Biochemist: The target is a DUF6504 family protein from Rhodobacterales: MPRPLLLWRPEPVTAPDTPRPPRTFRWRGRDWQASAQTGPERIAPEWWLDDPDWRSGPRDYWRVDTDRGERLWLFYAHGGATSSGWFCQGSFA

The starting antibody Fv, with heavy (HC) and light (LC) chains each numbered sequentially, is: VH: EVQLQQSGPELVQPGASVKISCKTSGYSFTDYDMHWVKQSHGKSLEWIGGIDPEDGYISYKQSFKDKATLTVDKSSSTAYMELNSLTSEDSAVYYCATLLFAYWGQGTLVTVSA VL: DILLTQSPAILSVSPGERVSFSCRASQSVGGALHWFQQRINGSPRLLIEYANNLASGIPSRFSGSGSGTDFTLTINSVESEDIADYYCQQTDLYPYTFGSGTKLEIK

Modelled complex:
């Protein structure tokens, strides 16, 4: 999976609470339709570091190509100590 | 307070065109898609399409792709829909809606008569 | 296109009764199903988004349930101001579609 061009703090994505990328999702006030998805790549917090972000549990990262031409880096958080859900953390060229 | 104010009712002849405006206030116009919806008398609501005011990206229902043209004017925070080659089947109330269908205009009645 | 079938076409109830509106999709829409109210001469008003989330400013007597293909809007205790047409909408797949509506009447 190529590295994203831009990264930002995780932003919430409104979509069904399942590990499979949705056909449409709501992000930044818009509805987006996925045309392709590549993944998952599972990333978990480093267990030997005292990292508060590991409370969200493992993350399944997906590259999602959209109907608008944006190529987004979405992840599904499995929700360790917090609620599960979809987030957007970057974009690809 | 979010407001969507549509242009007034239109009475037009078959074959003409009409351009409906939807002037917005109370939110950041370019942050949300603007959608257009048709409601014919005695019929349900029908999604026409949506436009992203930031970059002009448009999604149409296929049946409206040659009927409707969606545009925006960022400087006036106004969305437009032009309907061409009007027939009696185009007589309906037309709505604009934004913030993911949470806010709707008051509707614009279009009546196509001979 | 995803067809949304609403039943019944007309519901007649007395004030204070519990009423349920049905919406069935021709294929799964997951949770991307929304409910709208339209009073006579009014614009549609969002009631429920994503099957079961009450929209801002909507009274708690309204609730929604369902997923996949079968969805329900419920008014726990009908009030006279609830007289309206009710529509479901899916936003899972373009083109977005609406149901045919259910009219709520007071006996």
């Amino acid at each position: 999976m190529p590295r994203p061009l831009l990264l930002w703090r995780p932003e919430p994505v409104t979509a069904p609470d399942t590990p499979r990328p949705p056909r449409t999702f709501r992000w930044r006030g818009r509805d987006w339709q996925a045309s392709a998805q590549t993944g998952p790549e599972r990333i978990a917090p480093e267990w030997w570091l005292d990292d508060p972000d590991w409370r969200s549990g493992p993350r399944d990262y997906w590259r999602v190509d959209t109907d608008r031409g944006e190529r987004l880096w979405l992840f599904y958080a499995h929700g360790g100590a917090t609620s599960s859900g979809w987030f957007c953390q970057g974009s690809f060229a | 307070e979010v407001q969507l104010q549509q242009s007034g009712p239109e009475l037009v002849q078959p074959g003409a065109s009409v351009k409906i405006s939807c002037k917005t206030s109370g939110y950041s116009f370019t942050d949300y898609d603007m959608h257009w919806v048709k409601q014919s008398h005695g019929k349900s609501l029908e999604w026409i399409g949506g436009i992203d005011p930031e970059d002009g990206y448009i999604s149409y229902k296929q049946s409206f792709k040659d009927k409707a043209t969606l545009t925006v004017d960022k400087s006036s925070s106004t969305a437009y829909m032009e309907l061409n080659s009007l027939t009696s089947e185009d007589s309906a109330v037309y709505y604009c809606a934004t913030l993911l269908f949470a806010y709707w205009g008051q509707g614009t009645l279009v009546t196509v008569s001979a | 296109d995803i067809l949304l079938t609403q039943s019944p076409a007309i519901l007649s109830v007395s004030p204070g009764e519990r009423v349920s509106f049905s919406c069935r999709a021709s294929q799964s829409v997951g949770g991307a199903l929304h409910w709208f109210q339209q009073r006579i001469n009014g614009s549609p008003r969002l009631l429920i988004e994503y099957a079961n989330n009450l929209a801002s400013g909507i009274p708690s007597r309204f609730s929604g349930s369902g997923s996949g293909t079968d969805f329900t809007l419920t008014i726990n205790s009908v009030e006279s101001e609830d007289i309206a047409d009710y529509y479901c909408q899916q936003t899972d797949l373009y083109p977005y579609t609406f149901g045919s509506g259910t009219k709520l009447e007071i006996k």

Structural biologist: Every structure and binding verdict here is computed rather than measured.

Biochemist: What does HC D31Y, in CDR-H1, do?

Structural biologist: HC D31 hydrogen-bonds to target R30 through its backbone. The replacement is predicted to diminish binding, and the tyrosine cannot be placed reliably. Tyrosine keeps the backbone atoms, so the cost may lie in added bulk or lost negative charge near an arginine.

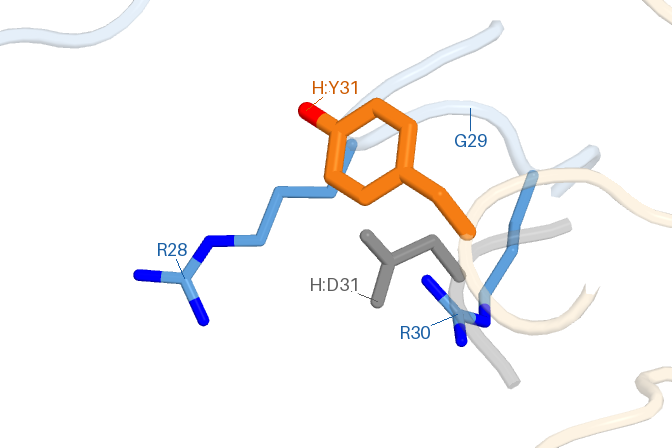
HC D31Y near target R28, G29 and R30, with the old side chain gray, the new one orange and target residues blue. Each close-up shows one of several predicted models, with close polar atoms joined by dashes; the text follows the consensus of the predictions, so the two can differ.

Biochemist: And HC S59Y, in CDR-H2?

Structural biologist: The serine only grazes target D67. Computed binding goes down. The tyrosine merely brushes target R68, and such marginal contacts don't explain the drop.

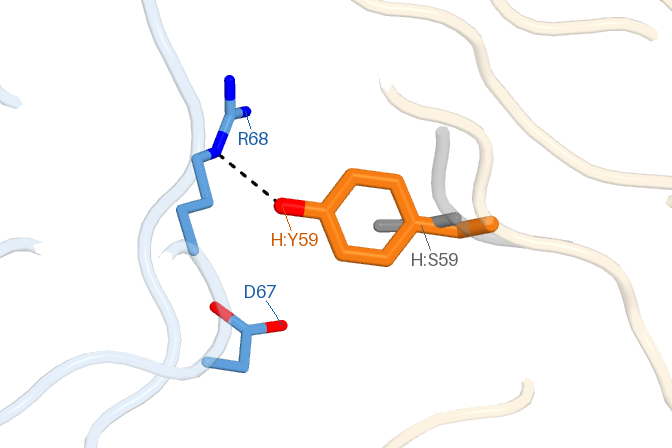
HC S59Y beside target D67 and R68.

Biochemist: How does LC D92Q fare, in CDR-L3?

Structural biologist: The aspartate forms a salt bridge with target R23 and a backbone hydrogen bond to target T24. This candidate is strongly disfavored by the calculation, and its structure is uncertain. Glutamine is longer and neutral, so losing the charge pair is a likely cause.

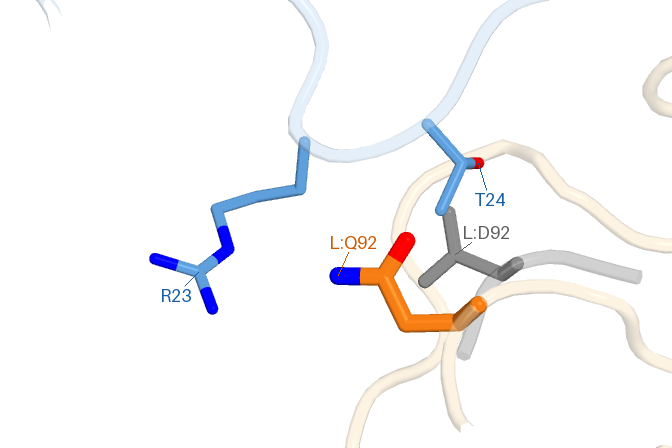
LC D92Q with target R23 and T24.

Biochemist: What about HC D33R/L100V?

Structural biologist: HC D33, in CDR-H1, lies against target R30 and pairs with target R68, while HC L100, in CDR-H3, rests on target R26. The modelled interaction gets much weaker, with no dependable geometry. An arginine facing two arginines probably repels them, though the valine may contribute.

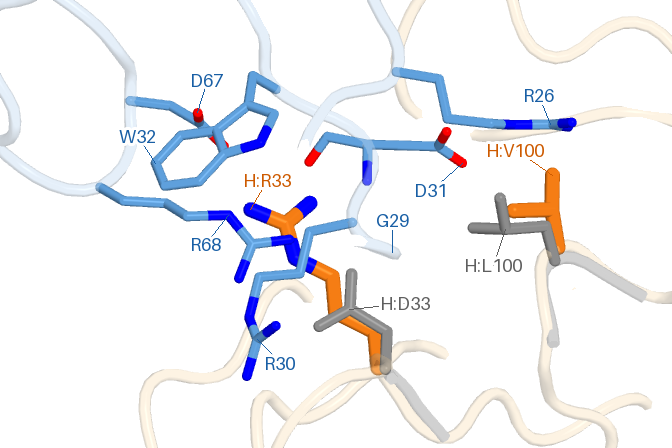
HC D33R/L100V overlaid on the earlier design's pose, near target R26, R30 and R68.

Biochemist: And two tryptophans, HC Y32W/D33W?

Structural biologist: HC Y32 sits against target G29, next to the aspartate that engages target R30 and R68. Computed binding falls sharply, and the new contacts are unclear. I suspect crowding and the lost salt bridge, but neither replacement is isolated.

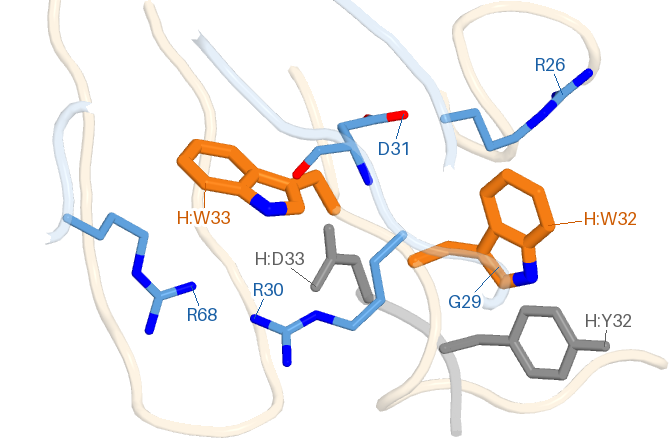
HC Y32W/D33W among target R26, G29, R30 and R68.

Biochemist: What happens with HC D31S/D33L?

Structural biologist: Both aspartates contact target R30, and HC D33 also bridges to target R68. The pair underperforms badly in silico, giving no trustworthy arrangement. Every candidate so far lacking HC D33 suffers heavily, which suggests its charge matters, although each carries a second replacement.

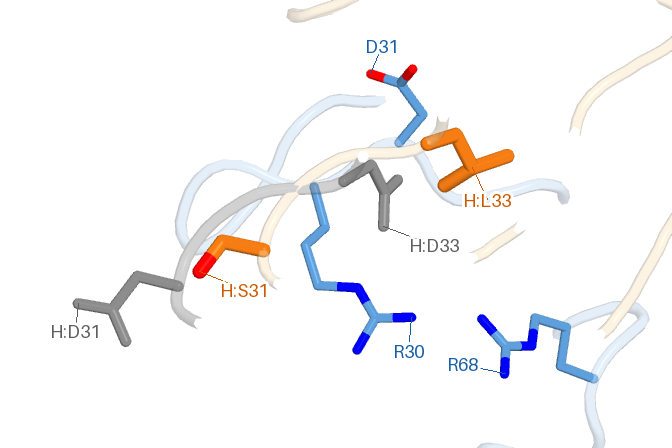
HC D31S/D33L facing target R30, D31 and R68.

Biochemist: How about HC E54Y/LC Y50D?

Structural biologist: HC E54, in CDR-H2, hardly reaches target R30, while LC Y50, in CDR-L2, leans on target T14 and R26. This is predicted to diminish binding greatly. Neither new residue is placed with confidence, and losing either the ring's packing or an acid near the arginine could be responsible.

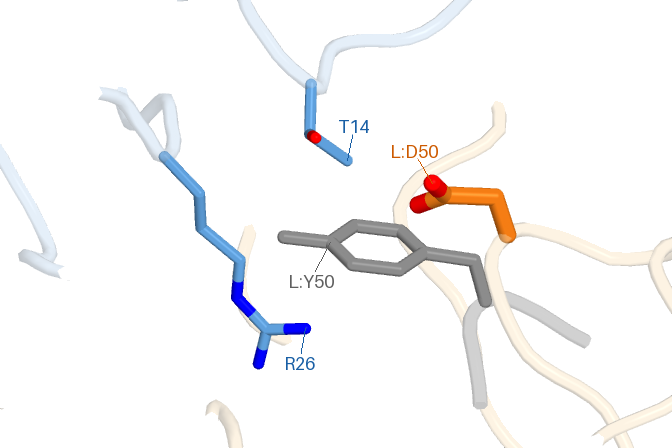
LC Y50D beside target T14 and R26.

Biochemist: And LC Y50H/Y96R?

Structural biologist: LC Y50 contacts target T14 and R26, and LC Y96, in CDR-L3, touches and hydrogen-bonds to target D31. The calculation strongly disfavors the pair and leaves its placement unresolved. Arginine might seem suited to that aspartate, but the surrounding target surface is arginine-rich and may resist more positive charge.

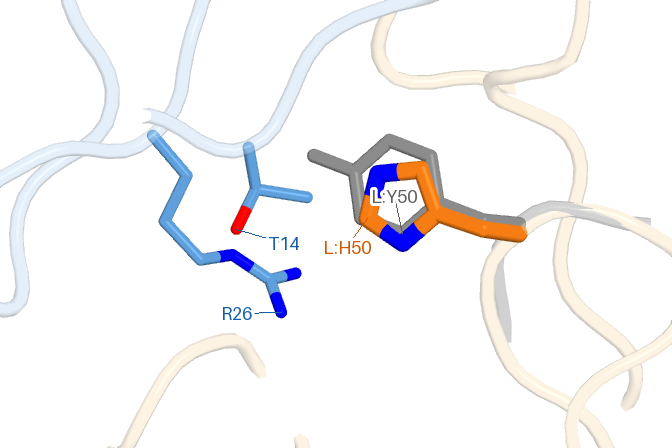
LC Y50H overlaid on the earlier design's pose, with target T14 and R26.

Biochemist: What does HC Y32T/D52E do?

Structural biologist: The tyrosine covers target G29, and HC D52, in CDR-H2, forms salt bridges with target R30 and R68. Computed binding goes down steeply, without a reliable structure. Glutamate keeps the charge, so its extra length or the missing aromatic ring may be at fault.

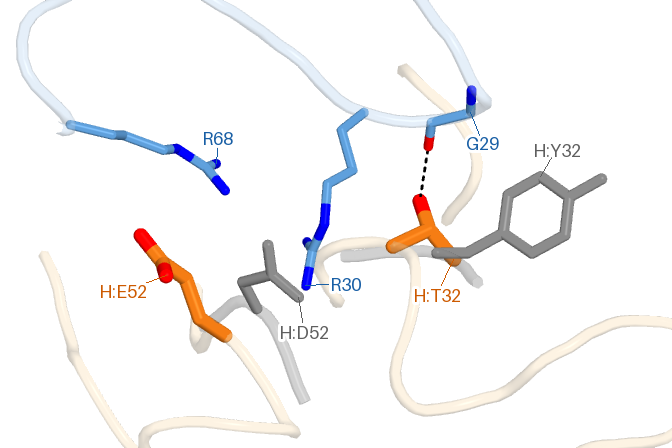
HC Y32T/D52E near target G29, R30 and R68.

Biochemist: And HC S59R/LC D92N?

Structural biologist: The serine skims target D67, and the aspartate holds target R23 and T24. The modelled interaction gets weaker. HC R59 pairs with target D67 but presses against the like-charged target R68, which trades its bridge with HC D33 for one with HC D55. LC N92 touches target R23 without a charge pair, and LC S28 loses its hydrogen bond there. The losses apparently outweigh the gains.

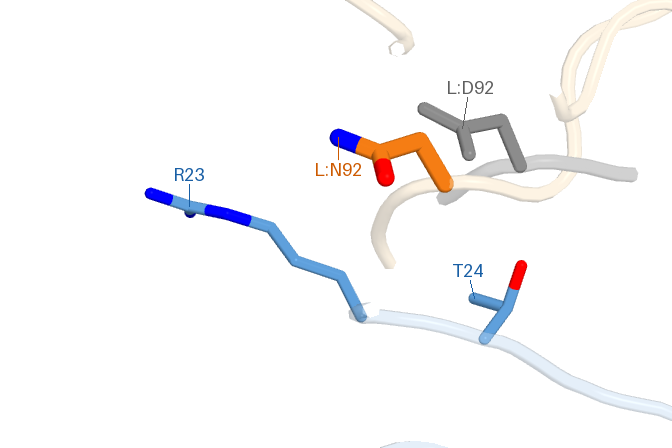
LC D92N beside target R23 and T24.

Biochemist: What about LC D92T/Y94K, both in CDR-L3?

Structural biologist: LC D92 engages target R23 and T24, and LC Y94 rests on target Q33. This underperforms severely in silico, with no credible pose, so the starting design remains the incumbent. The result again fits a need for the acid, though the lysine could also hurt.

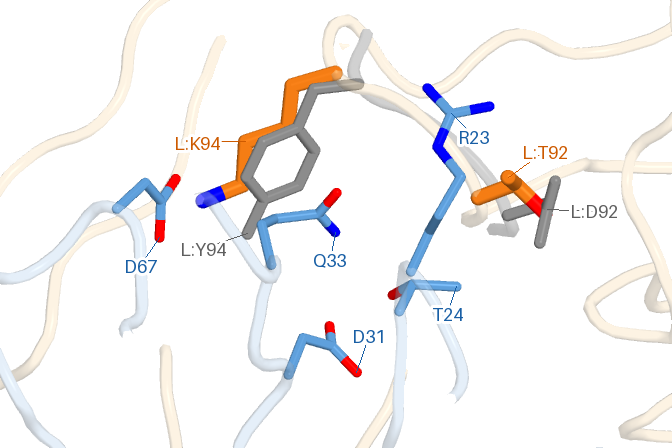
LC D92T/Y94K with target R23, T24 and Q33.

Biochemist: How does LC H34Q/Y94M fare?

Structural biologist: LC H34, in CDR-L1, just brushes target R26, and LC Y94 lies on target Q33. The pair is predicted to boost binding and becomes the incumbent. The glutamine stays marginal, and the methionine finds no lasting contact. LC D92 swaps its hydrogen bond to target T24 for packing, and HC D52 stops packing against target R30. These contacts don't explain the gain.

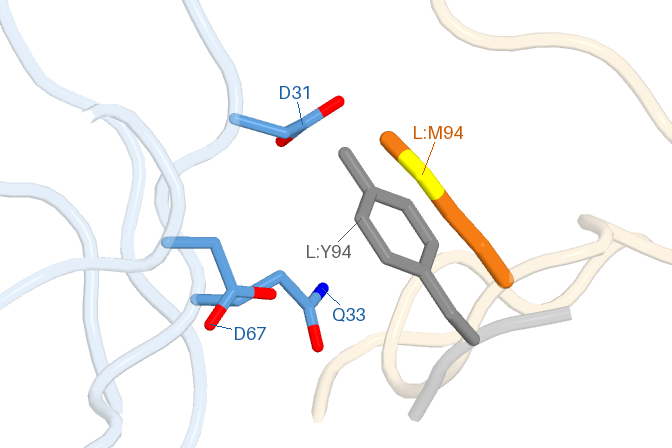
LC Y94M near target D31, Q33 and D67.

Biochemist: On that incumbent, what does HC L100Q/LC Y50W do?

Structural biologist: Here the leucine contacts target R26, G29 and R30, and the tyrosine spans target T14, A15, P16 and R26. The candidate is disfavored by the calculation. The glutamine keeps target R26 and hydrogen-bonds to the target G29 backbone, while the tryptophan loses target R26. HC D33 and H35 gain hydrogen bonds to target D31, bringing two acids close, and LC D92 slips off target T24. Lost packing may contribute, but the cause is unclear.

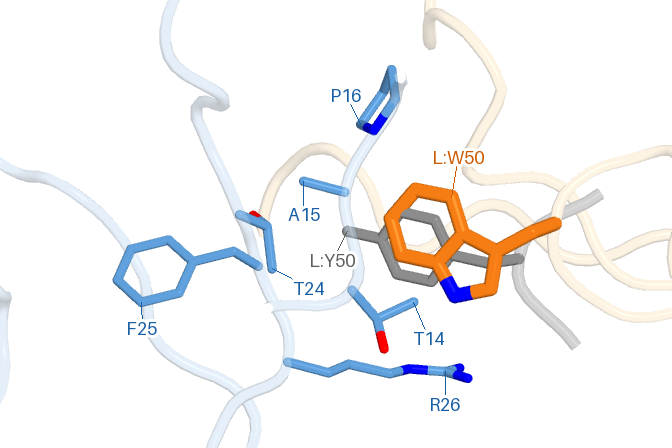
LC Y50W with target T14, A15, P16 and R26.

Biochemist: And HC L100G alone?

Structural biologist: That removes the side chain lying against target R26, G29 and R30. Computed binding goes up, making this the incumbent. Glycine scarcely meets target R26, but HC D33 gains hydrogen bonds to the backbone of target G29 and D31, despite nearing the latter's charge. LC Y50 loses its packing with target R26, and LC D92 with target T24. Removing bulk plausibly lets CDR-H1 settle closer.

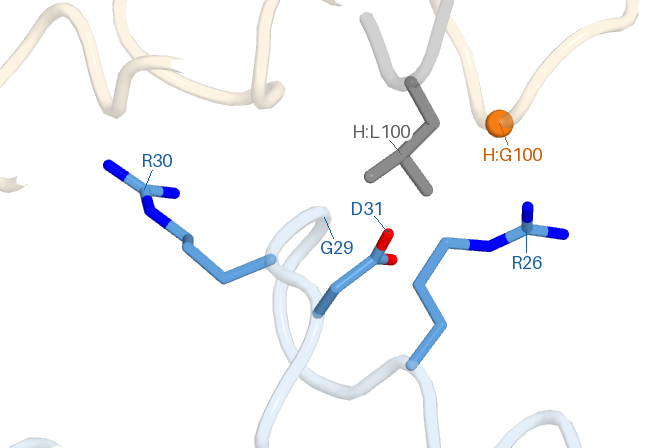
HC L100G near target R26, G29, R30 and D31.

Biochemist: What about its neighbor, HC F101D?

Structural biologist: The phenylalanine has no persistent contact with the target. Computed binding is essentially unchanged, and the incumbent stays. The aspartate makes none either, so an acid without a partner seems to add little.

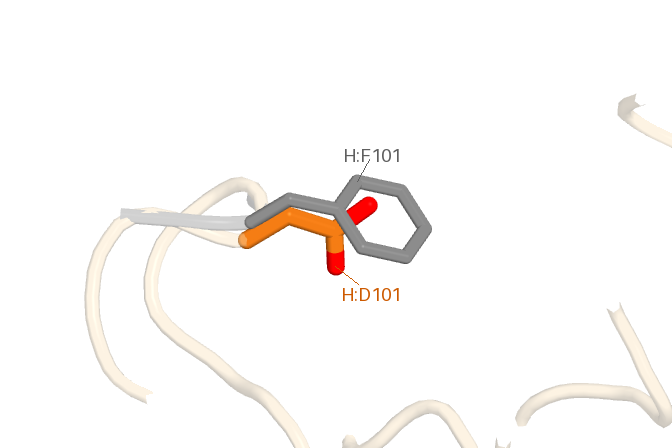
HC F101D, with no target residue close enough to draw.

Biochemist: And HC Y32W/LC G30D?

Structural biologist: The tyrosine sits on target G29, while the glycine, in CDR-L1, has no regular partner. The modelled interaction gets stronger, and both replacements join the incumbent. The tryptophan reaches target R26 as well as G29. The aspartate forms a salt bridge with target R20 and, along with LC A32, nestles against target P16. Either replacement could drive the gain, and the earlier HC Y32W/D33W loss now looks more attributable to D33W.

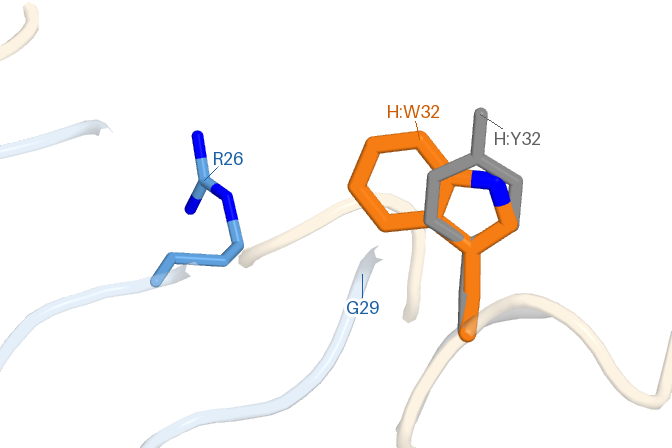
HC Y32W beside target R26 and G29.

Biochemist: What does LC Y50N do?

Structural biologist: The ring lies along target T14, A15 and P16. The candidate performs about equally in silico, so the tyrosine stays. Asparagine retains only target P16, while LC D30 exchanges its packing there for a hydrogen bond to target T18, perhaps compensating.

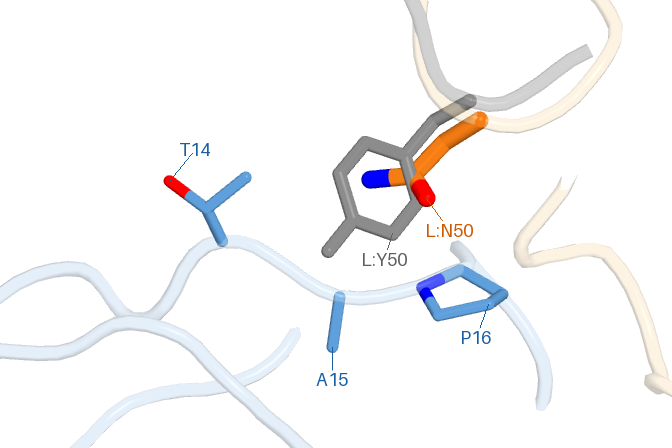
LC Y50N along target T14, A15 and P16.

Biochemist: Which design comes out best overall?

Structural biologist: The incumbent with HC Y32W/L100G and LC G30D/H34Q/Y94M, predicted to bind far better than the start: VH: EVQLQQSGPELVQPGASVKISCKTSGYSFTDWDMHWVKQSHGKSLEWIGGIDPEDGYISYKQSFKDKATLTVDKSSSTAYMELNSLTSEDSAVYYCATLGFAYWGQGTLVTVSA VL: DILLTQSPAILSVSPGERVSFSCRASQSVDGALQWFQQRINGSPRLLIEYANNLASGIPSRFSGSGSGTDFTLTINSVESEDIADYYCQQTDLMPYTFGSGTKLEIK

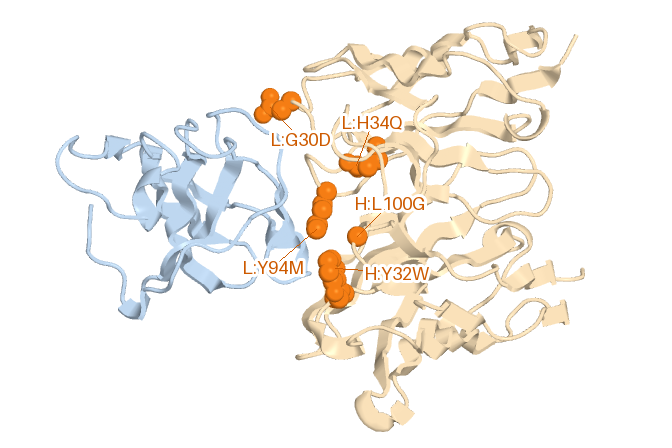
The final complex, with the target pale blue, the binder pale orange and side chains that differ from the start as orange spheres.

Biochemist: So what does this target want from a binder?

Structural biologist: The predictions favor acids positioned against its arginines: HC D33 and D52 at target R30 and R68, LC D92 at target R23, and LC D30 at target R20. The final model also pairs framework residue LC E49 with target R26. Of these, only LC D92 is isolated by a single replacement.

Around those charges, the favored design uses aromatic packing: HC W32 on target R26 and G29, HC Y57 on target D67 and R68, and LC Y96 on target T24 and D31. Glycine is preferred at HC 100, probably to make room for backbone hydrogen bonds, and LC Q34 and M94 are favored as a pair. In the later designs, HC 101 tolerates aspartate and LC 50 asparagine.

The calculations argue against neutralizing the paired acids, putting tyrosine at HC 31 or 59 and, judging from combined replacements, adding positive charge opposite this arginine-rich surface.